A binder for this site on a cupin domain-containing protein from Clostridia faces a mixed chemical problem. Acidic and basic side chains lie among hydrophobic ones, next to glycine-rich loops. Covering the greasy patches displaces water, but any polar group buried along the way needs a new partner.

Target sequence: MIRRKDELTKVVGPIEGGKGNITRELLIEGDELKNQAKVFAKLSVPVGGSVGLHEHNKDYEVYYILSGKGEVLDGDKIVQVNEGDVVYAINTKHYIENIGDEELVFLAVIINL

Starting design, a 90-residue helical minibinder: NKEDNMTEAEKRREKKFLLELLLRQLRREKSAEDAAIIAKNLFSASPTREFQEFAEKLIELYEKNKESKSSKEIIRMFIEMAEEELKKLQ

All structures and binding effects described here come from computation, not from experiment.

In the starting model, the binder's first helix lies against the target's Leu53, Leu73, Ile78 and Tyr95 and forms salt bridges with Glu71, Lys93 and Glu97. Its second helix meets the target loops carrying Glu16, Lys19 and Leu53. Each trial alters the best design so far, called the reference.

## Trial 1: Position 47

P47D replaces a binder loop proline that only grazes the target's Lys93. The change is likely an improvement in binding. Asp47 forms a salt bridge with Lys93, which probably outweighs the cost of sitting near the target's negatively charged Glu55. This design becomes the reference.

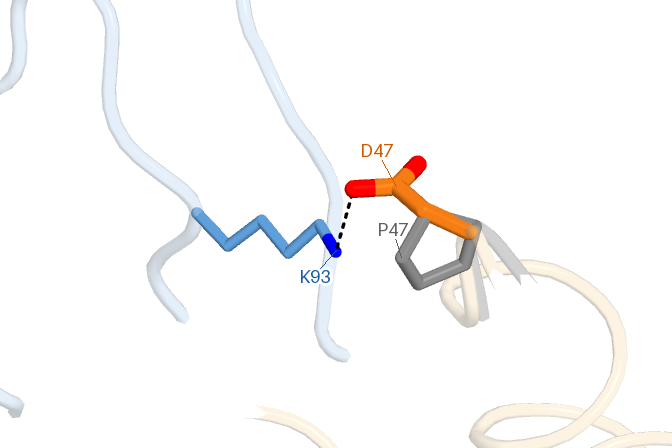
P47D beside target Lys93, with the old side chain in gray, the new one in orange and target residues in blue. Only one of the repeated predictions is pictured each time, with dashes for its possible hydrogen bonds; the text goes by what most predictions agree on, which may be fewer bonds.

## Trial 2: Positions 18 and 47

L18F+D47N enlarges a first-helix leucine that brushes the target's Leu53 and neutralizes the aspartate paired with target Lys93. This sequence is predicted to bind more loosely.

Phe18 packs against Leu53 and Lys93, while Asn47 hardly reaches Lys93. The binder's Phe17 gains contact with target Asp76, but its Glu14 loses a salt bridge to Lys93 and its Leu21 leaves Leu53. Lost charge pairing and crowding by the ring are both plausible causes. Neither change is kept.

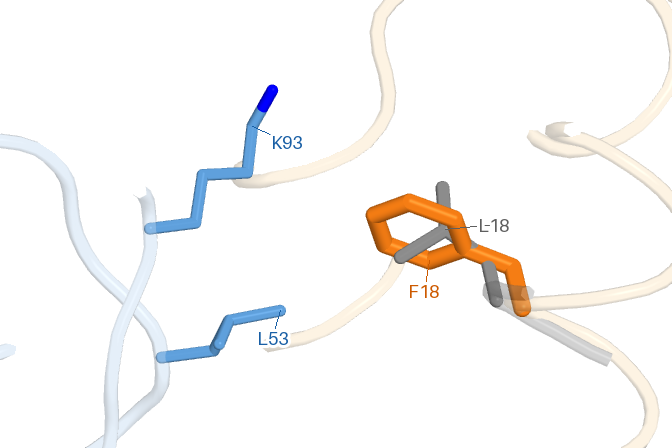
L18F with target Leu53 and Lys93.

## Trial 3: Positions 24 and 46

R24K+S46T alters a first-helix arginine that lies against the target's Ile78 and forms a salt bridge with Glu71, plus a loop serine that skims target Lys93. In silico, the pair should lower affinity.

Lys24 keeps Ile78 but loses Glu71, and Thr46 makes no lasting contact. Losing Glu71 may be the cost, although the changes are not separated. Both are dropped.

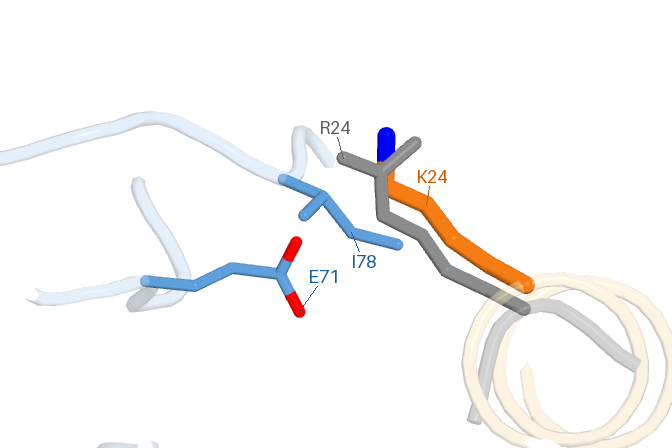
R24K with target Glu71 and Ile78.

## Trial 4: Positions 24 and 41

R24Y+N41L replaces the same arginine along with a second-helix asparagine. The binder's Asn41 hydrogen-bonds to the backbone of target Glu16 and Leu53 and rests against Gly52 and Leu53. Here, predicted binding worsens sharply.

No reliable bound arrangement emerges, so there are no new contacts to read. Leucine cannot make the amide's hydrogen bonds, and tyrosine may fit poorly beside Glu71. Either could be responsible, and the reference stands.

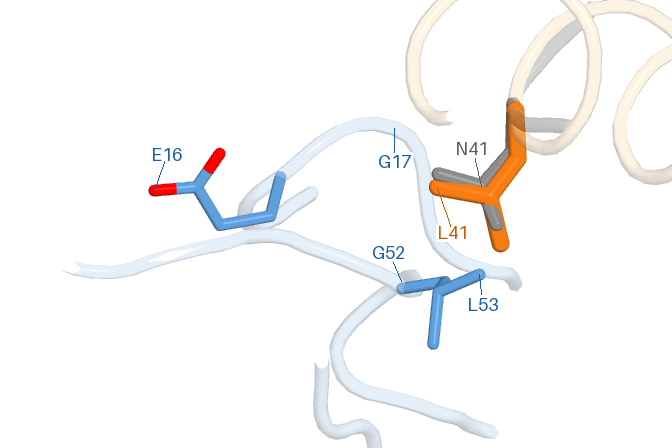
N41L, with the variant laid onto the reference's pose, near target Glu16, Gly17, Gly52 and Leu53.

## Trial 5: Positions 24 and 25

R24H+Q25W changes the arginine at target Glu71 and Ile78 together with its neighbor, a glutamine that just reaches target Tyr95 and Glu97. The thing to know about this pair is that it strengthens the modelled interaction.

His24 hydrogen-bonds to Glu71 and packs against both Glu71 and Ile78, while Trp25 lies against Tyr95. The binder's Asn41 adds contact with target Gly17, although its Glu29 and Ile38 stop packing on Lys19. The compact histidine ring may suit a spot that is part acidic and part greasy, but this trial cannot divide the credit. Both changes enter the reference.

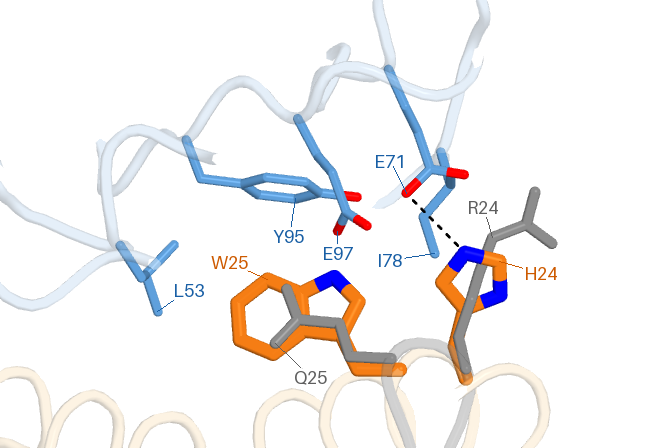
R24H+Q25W with target Leu53, Glu71, Ile78, Tyr95 and Glu97.

## Trial 6: Positions 17 and 21

F17A+L21E changes two hydrophobic residues of the first helix: Phe17 covers the target's Leu73, and Leu21 meets its Leu53 and Tyr95. Predicted binding with this pair worsens greatly.

The model finds no convincing placement for the binder. Alanine would leave Leu73 uncovered, and glutamate would push a charge into a greasy patch, so either might undo the interface. Both are discarded.

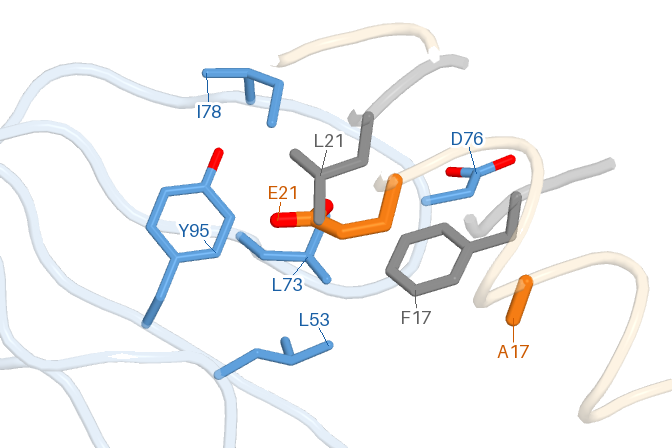
F17A+L21E with target Leu53, Leu73, Asp76, Ile78 and Tyr95.

## Trial 7: Positions 25 and 34

W25Q+D34N removes the tryptophan lying on target Tyr95 and neutralizes a second-helix aspartate that rests on target Lys19. For binding, this is likely a wash.

Gln25 only brushes Tyr95 and Glu97, Asn34 stays on Lys19, and the backbone of binder Ala45 gains a hydrogen bond to target Lys93. Unless the changes offset each other, the tryptophan adds little, which points to His24 as the more useful change in trial 5. The reference keeps Trp25 and Asp34.

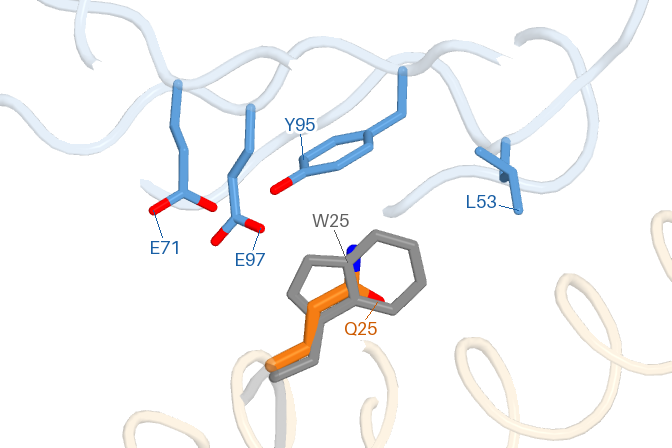
W25Q with target Leu53, Glu71, Tyr95 and Glu97.

## Trial 8: Positions 21 and 37

L21F+I37L enlarges the leucine against target Leu53 and Tyr95 and reshapes a second-helix isoleucine that now only skims target Gly17, Gly18 and Lys19. The resulting sequence is expected to bind far more loosely.

Phe21 keeps the same partners, Leu37 packs on Lys19, and binder Trp25 gains Lys19 and Glu97, while Asn41 slips off Gly17. These contacts do not explain so large a loss, though a poor steric fit is possible. Neither change is retained.

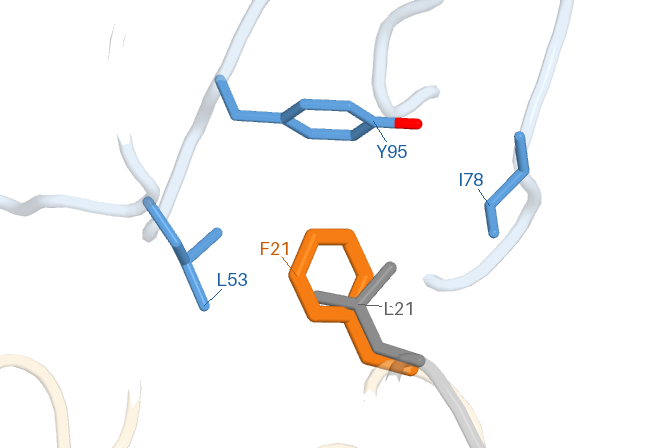
L21F with target Leu53, Ile78 and Tyr95.

## Trial 9: Positions 71 and 83

S71D+E83Q changes two residues in the binder's fourth helix, neither in steady contact with the target. In silico, the pair should not alter affinity. The new side chains also stay clear of the target, presumably too distant for their charges to matter. The reference is unchanged.

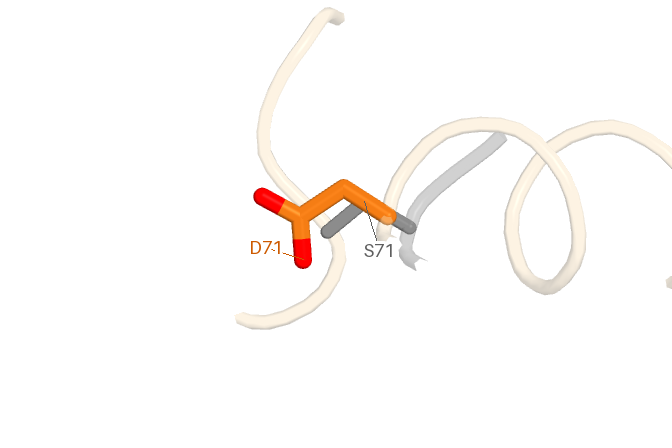
S71D, with no target residue close enough to draw.

## Trial 10: Positions 28 and 41

R28N+N41L replaces a first-helix arginine that forms salt bridges with target Glu71 and Glu97, and the asparagine that hydrogen-bonds to the target's loop backbone. The computed consequence is that binding worsens severely.

No trustworthy pose is found. Both variants containing Leu41 end this way, which suggests that the asparagine matters, but each carries a second change that could be to blame. The pair is set aside.

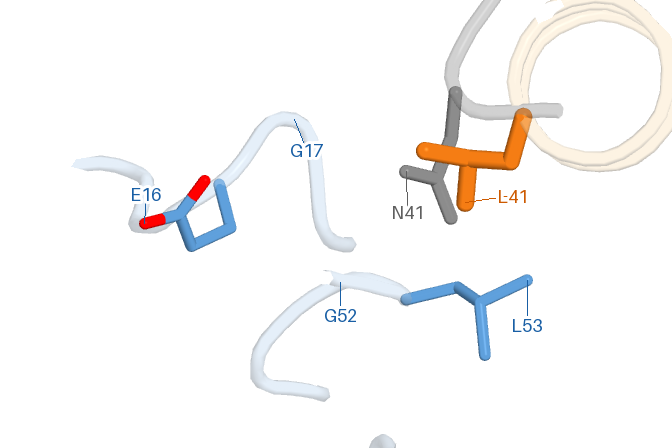
N41L with target Glu16, Gly17, Gly52 and Leu53.

## Trial 11: Position 28

R28K exchanges the arginine at target Glu71 and Glu97 for lysine. The thing to know is that it leaves the predicted interaction much as it is. Lys28 preserves the salt bridges to both glutamates, suggesting that a long, positive side chain suffices without arginine's particular shape. With no gain, Arg28 stays.

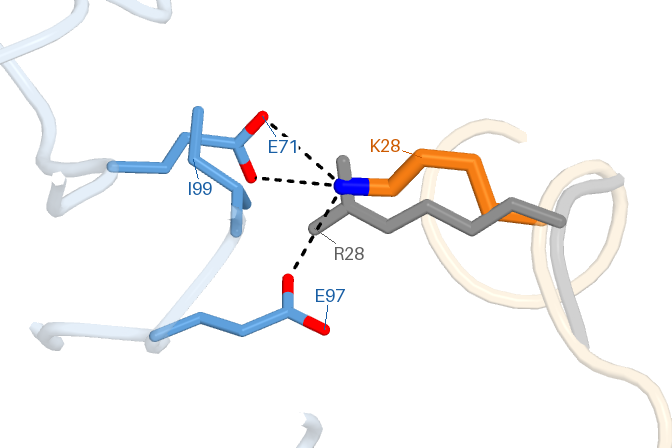
R28K with target Glu71, Glu97 and Ile99.

## Trial 12: Positions 28 and 34

R28Q+D34V neutralizes the arginine at those target glutamates and puts valine in place of the aspartate on target Lys19. Modelled binding worsens substantially.

The binder adopts a different pose, with Gln28 lacking a steady partner and Val34 lying against target Leu73 and Asp76. Losing the salt bridges may release the original arrangement, or the valine may favor another. The reference remains.

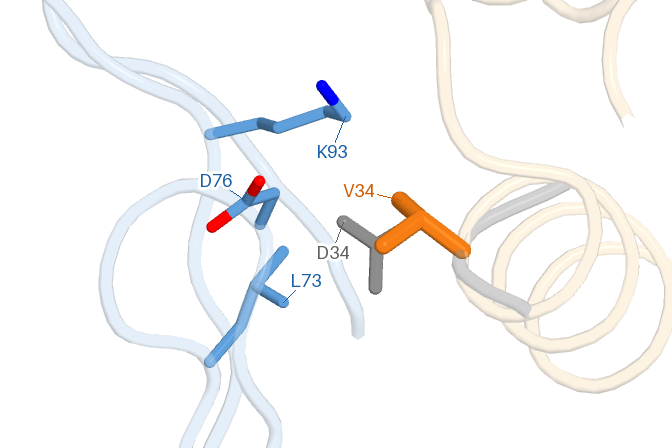
D34V, with the old binder laid onto the new pose, near target Leu73, Asp76 and Lys93.

## Trial 13: Position 28

R28M puts a long, uncharged side chain where arginine pairs with target Glu71 and Glu97. It is likely a major setback for binding.

Met28 scarcely touches Glu71. The binder's Leu21 picks up target Ile78, and its Asn41 loses Gly17. Set beside the lysine result, this single change implies that length cannot stand in for positive charge. It is not adopted.

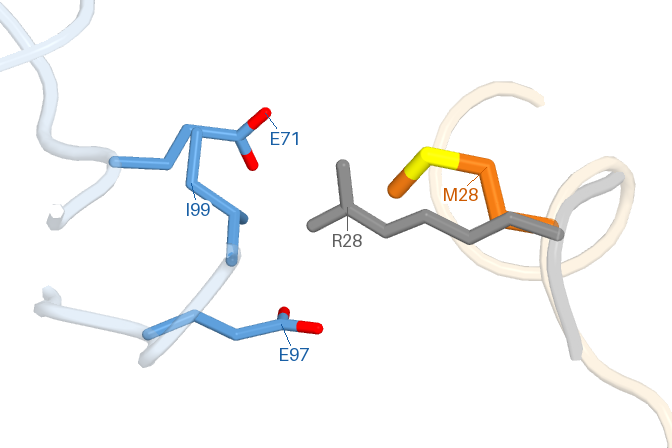
R28M with target Glu71, Glu97 and Ile99.

## Trial 14: Position 28

R28Y offers target Glu71 and Glu97 an aromatic ring and a hydroxyl in place of arginine's charge. The sequence containing it is predicted to bind more loosely.

Tyr28 finds no stable contact, and binder Leu42 comes off target Leu53. Missing charge again seems the cause, though the contacts do not show why tyrosine costs less than methionine. Arg28 is retained.

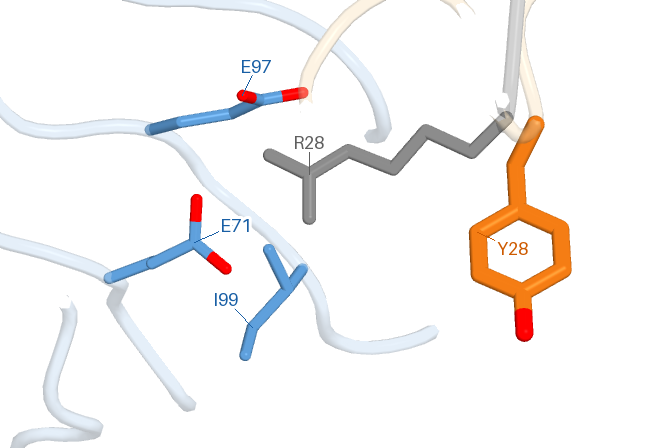
R28Y with target Glu71, Glu97 and Ile99.

## Trial 15: Position 37

I37M replaces the branched residue skimming target Gly17, Gly18 and Lys19 with a longer, flexible one. In silico, it should lower affinity.

Met37 grazes only the glycines, and binder Asn41 loses contact with Gly17. Isoleucine's shape may help seat the second helix against this loop, which would also fit the result with Leu37 in trial 8. Ile37 stays.

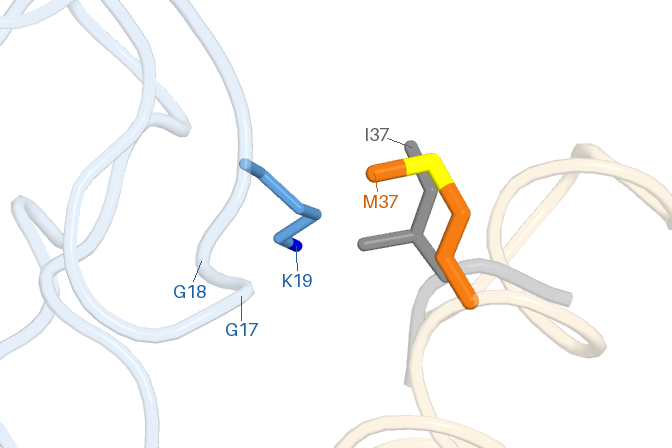
I37M with target Gly17, Gly18 and Lys19.

## Trial 16: Position 34

D34N, now alone, removes the charge from the aspartate resting on target Lys19. Here, computed binding holds.

Asn34 packs on Lys19 just as aspartate does, so the charge appears unnecessary. This also supports reading trial 7 as evidence that Trp25 contributes little. The reference keeps Asp34.

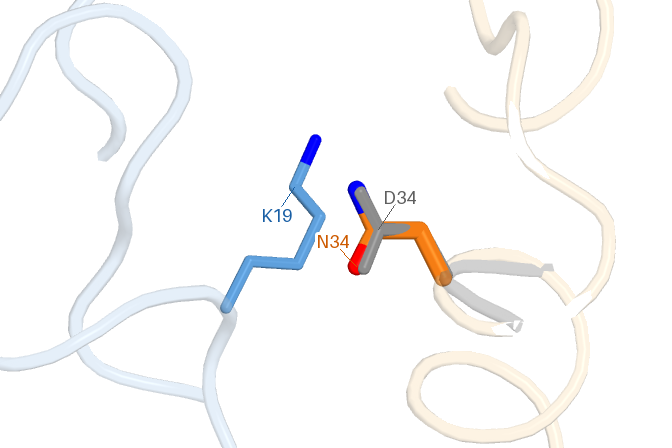
D34N with target Lys19.

## Trial 17: Position 18

L18K puts a positive charge in place of the leucine that lightly touches target Leu53. The thing to know is that it greatly weakens the predicted interaction.

Lys18 sits near the target's Lys93. Although binder Leu21 gains target Ile78, Asn41 loses its backbone hydrogen bonds to Glu16 and Leu53 and its packing on Gly52. Repulsion between the lysines may shift the binder enough to disturb the second helix. The change is dropped.

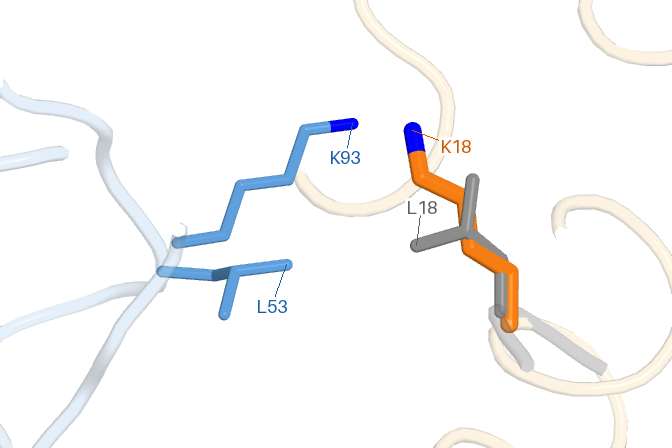
L18K with target Leu53 and Lys93.

## Trial 18: Position 42

L42F enlarges a second-helix leucine that packs on the target's Leu53. Binding with it is expected to worsen.

Phe42 still meets Leu53, and binder Leu21 gains target Ile78. The contacts give no clear cause, though the ring may be too bulky for this spot. Leu42 stays.

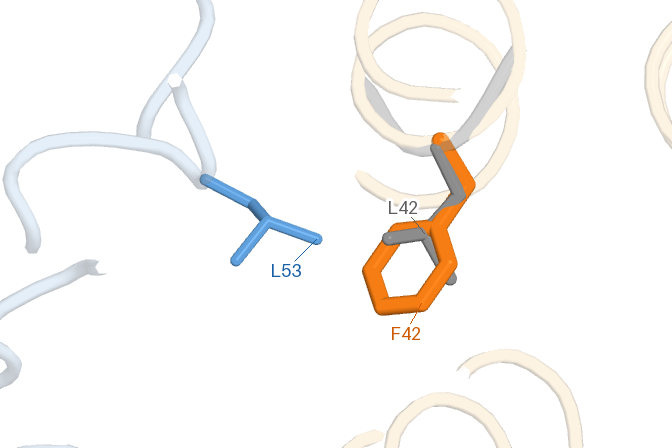
L42F with target Leu53.

## Trial 19: Position 4

D4A trims an aspartate in the binder's N-terminal loop that has no steady target contact. It is likely a wash for binding. Ala4 finds no partner either, so the position probably lies outside the working interface. The reference is unchanged.

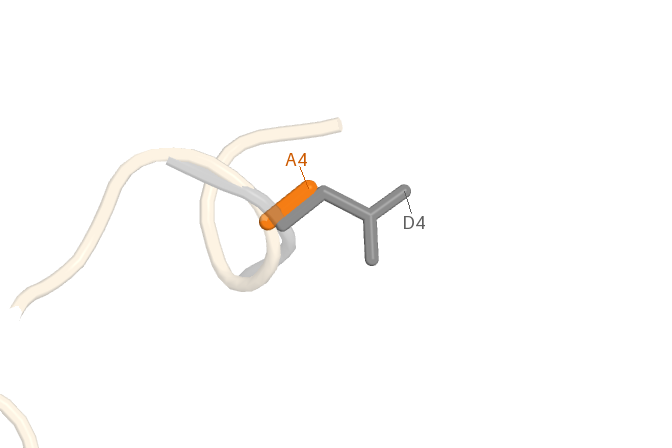
D4A, with no target residue near enough to show.

## The final design

The best design is the reference established in trial 5, carrying R24H+Q25W+P47D. It is predicted to bind far better than the starting design, and its interface is modelled with confidence.

Final sequence: NKEDNMTEAEKRREKKFLLELLLHWLRREKSAEDAAIIAKNLFSASDTREFQEFAEKLIELYEKNKESKSSKEIIRMFIEMAEEELKKLQ

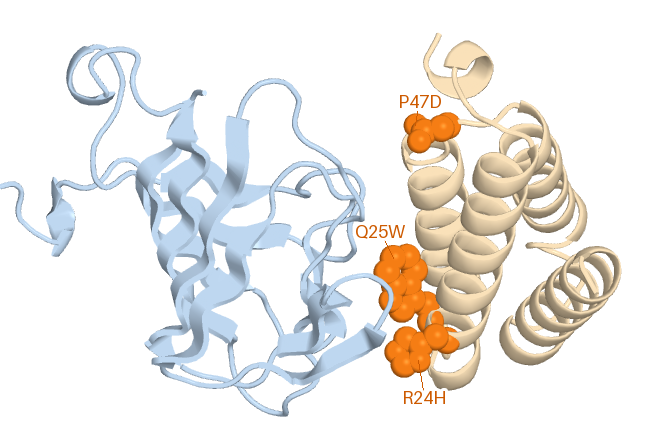
The final complex, with the target in pale blue, the binder in pale orange and side chains that differ from the start as orange spheres.

## What this target wants

The predictions favor charges matched to their surroundings. Binder position 28 needs arginine or lysine facing target Glu71 and Glu97. Near target Lys93, they favor acidic residues such as the binder's Asp47 and Glu14, and argue against a positive charge at position 18.

They also favor a hydrophobic center of moderate bulk: binder Phe17 on target Leu73, Leu21 on Leu53 and Tyr95, and Leu42 on Leu53. Every variant with phenylalanine at 18, 21 or 42 fares worse, though only position 42 is tested alone. Shrinking 17 while charging 21 is also best avoided.

For polar contacts, the models favor histidine at binder position 24, reaching both target Glu71 and Ile78, and asparagine at 41, hydrogen-bonded to the backbone of target Glu16 and Leu53. Both preferences rest on paired changes. Isoleucine is the preferred residue at 37, beside the target's glycine-rich loop.

Binder position 25 appears to accept tryptophan or glutamine, and 34 aspartate or asparagine, while the changes tried at 4, 71 and 83 make no predicted difference.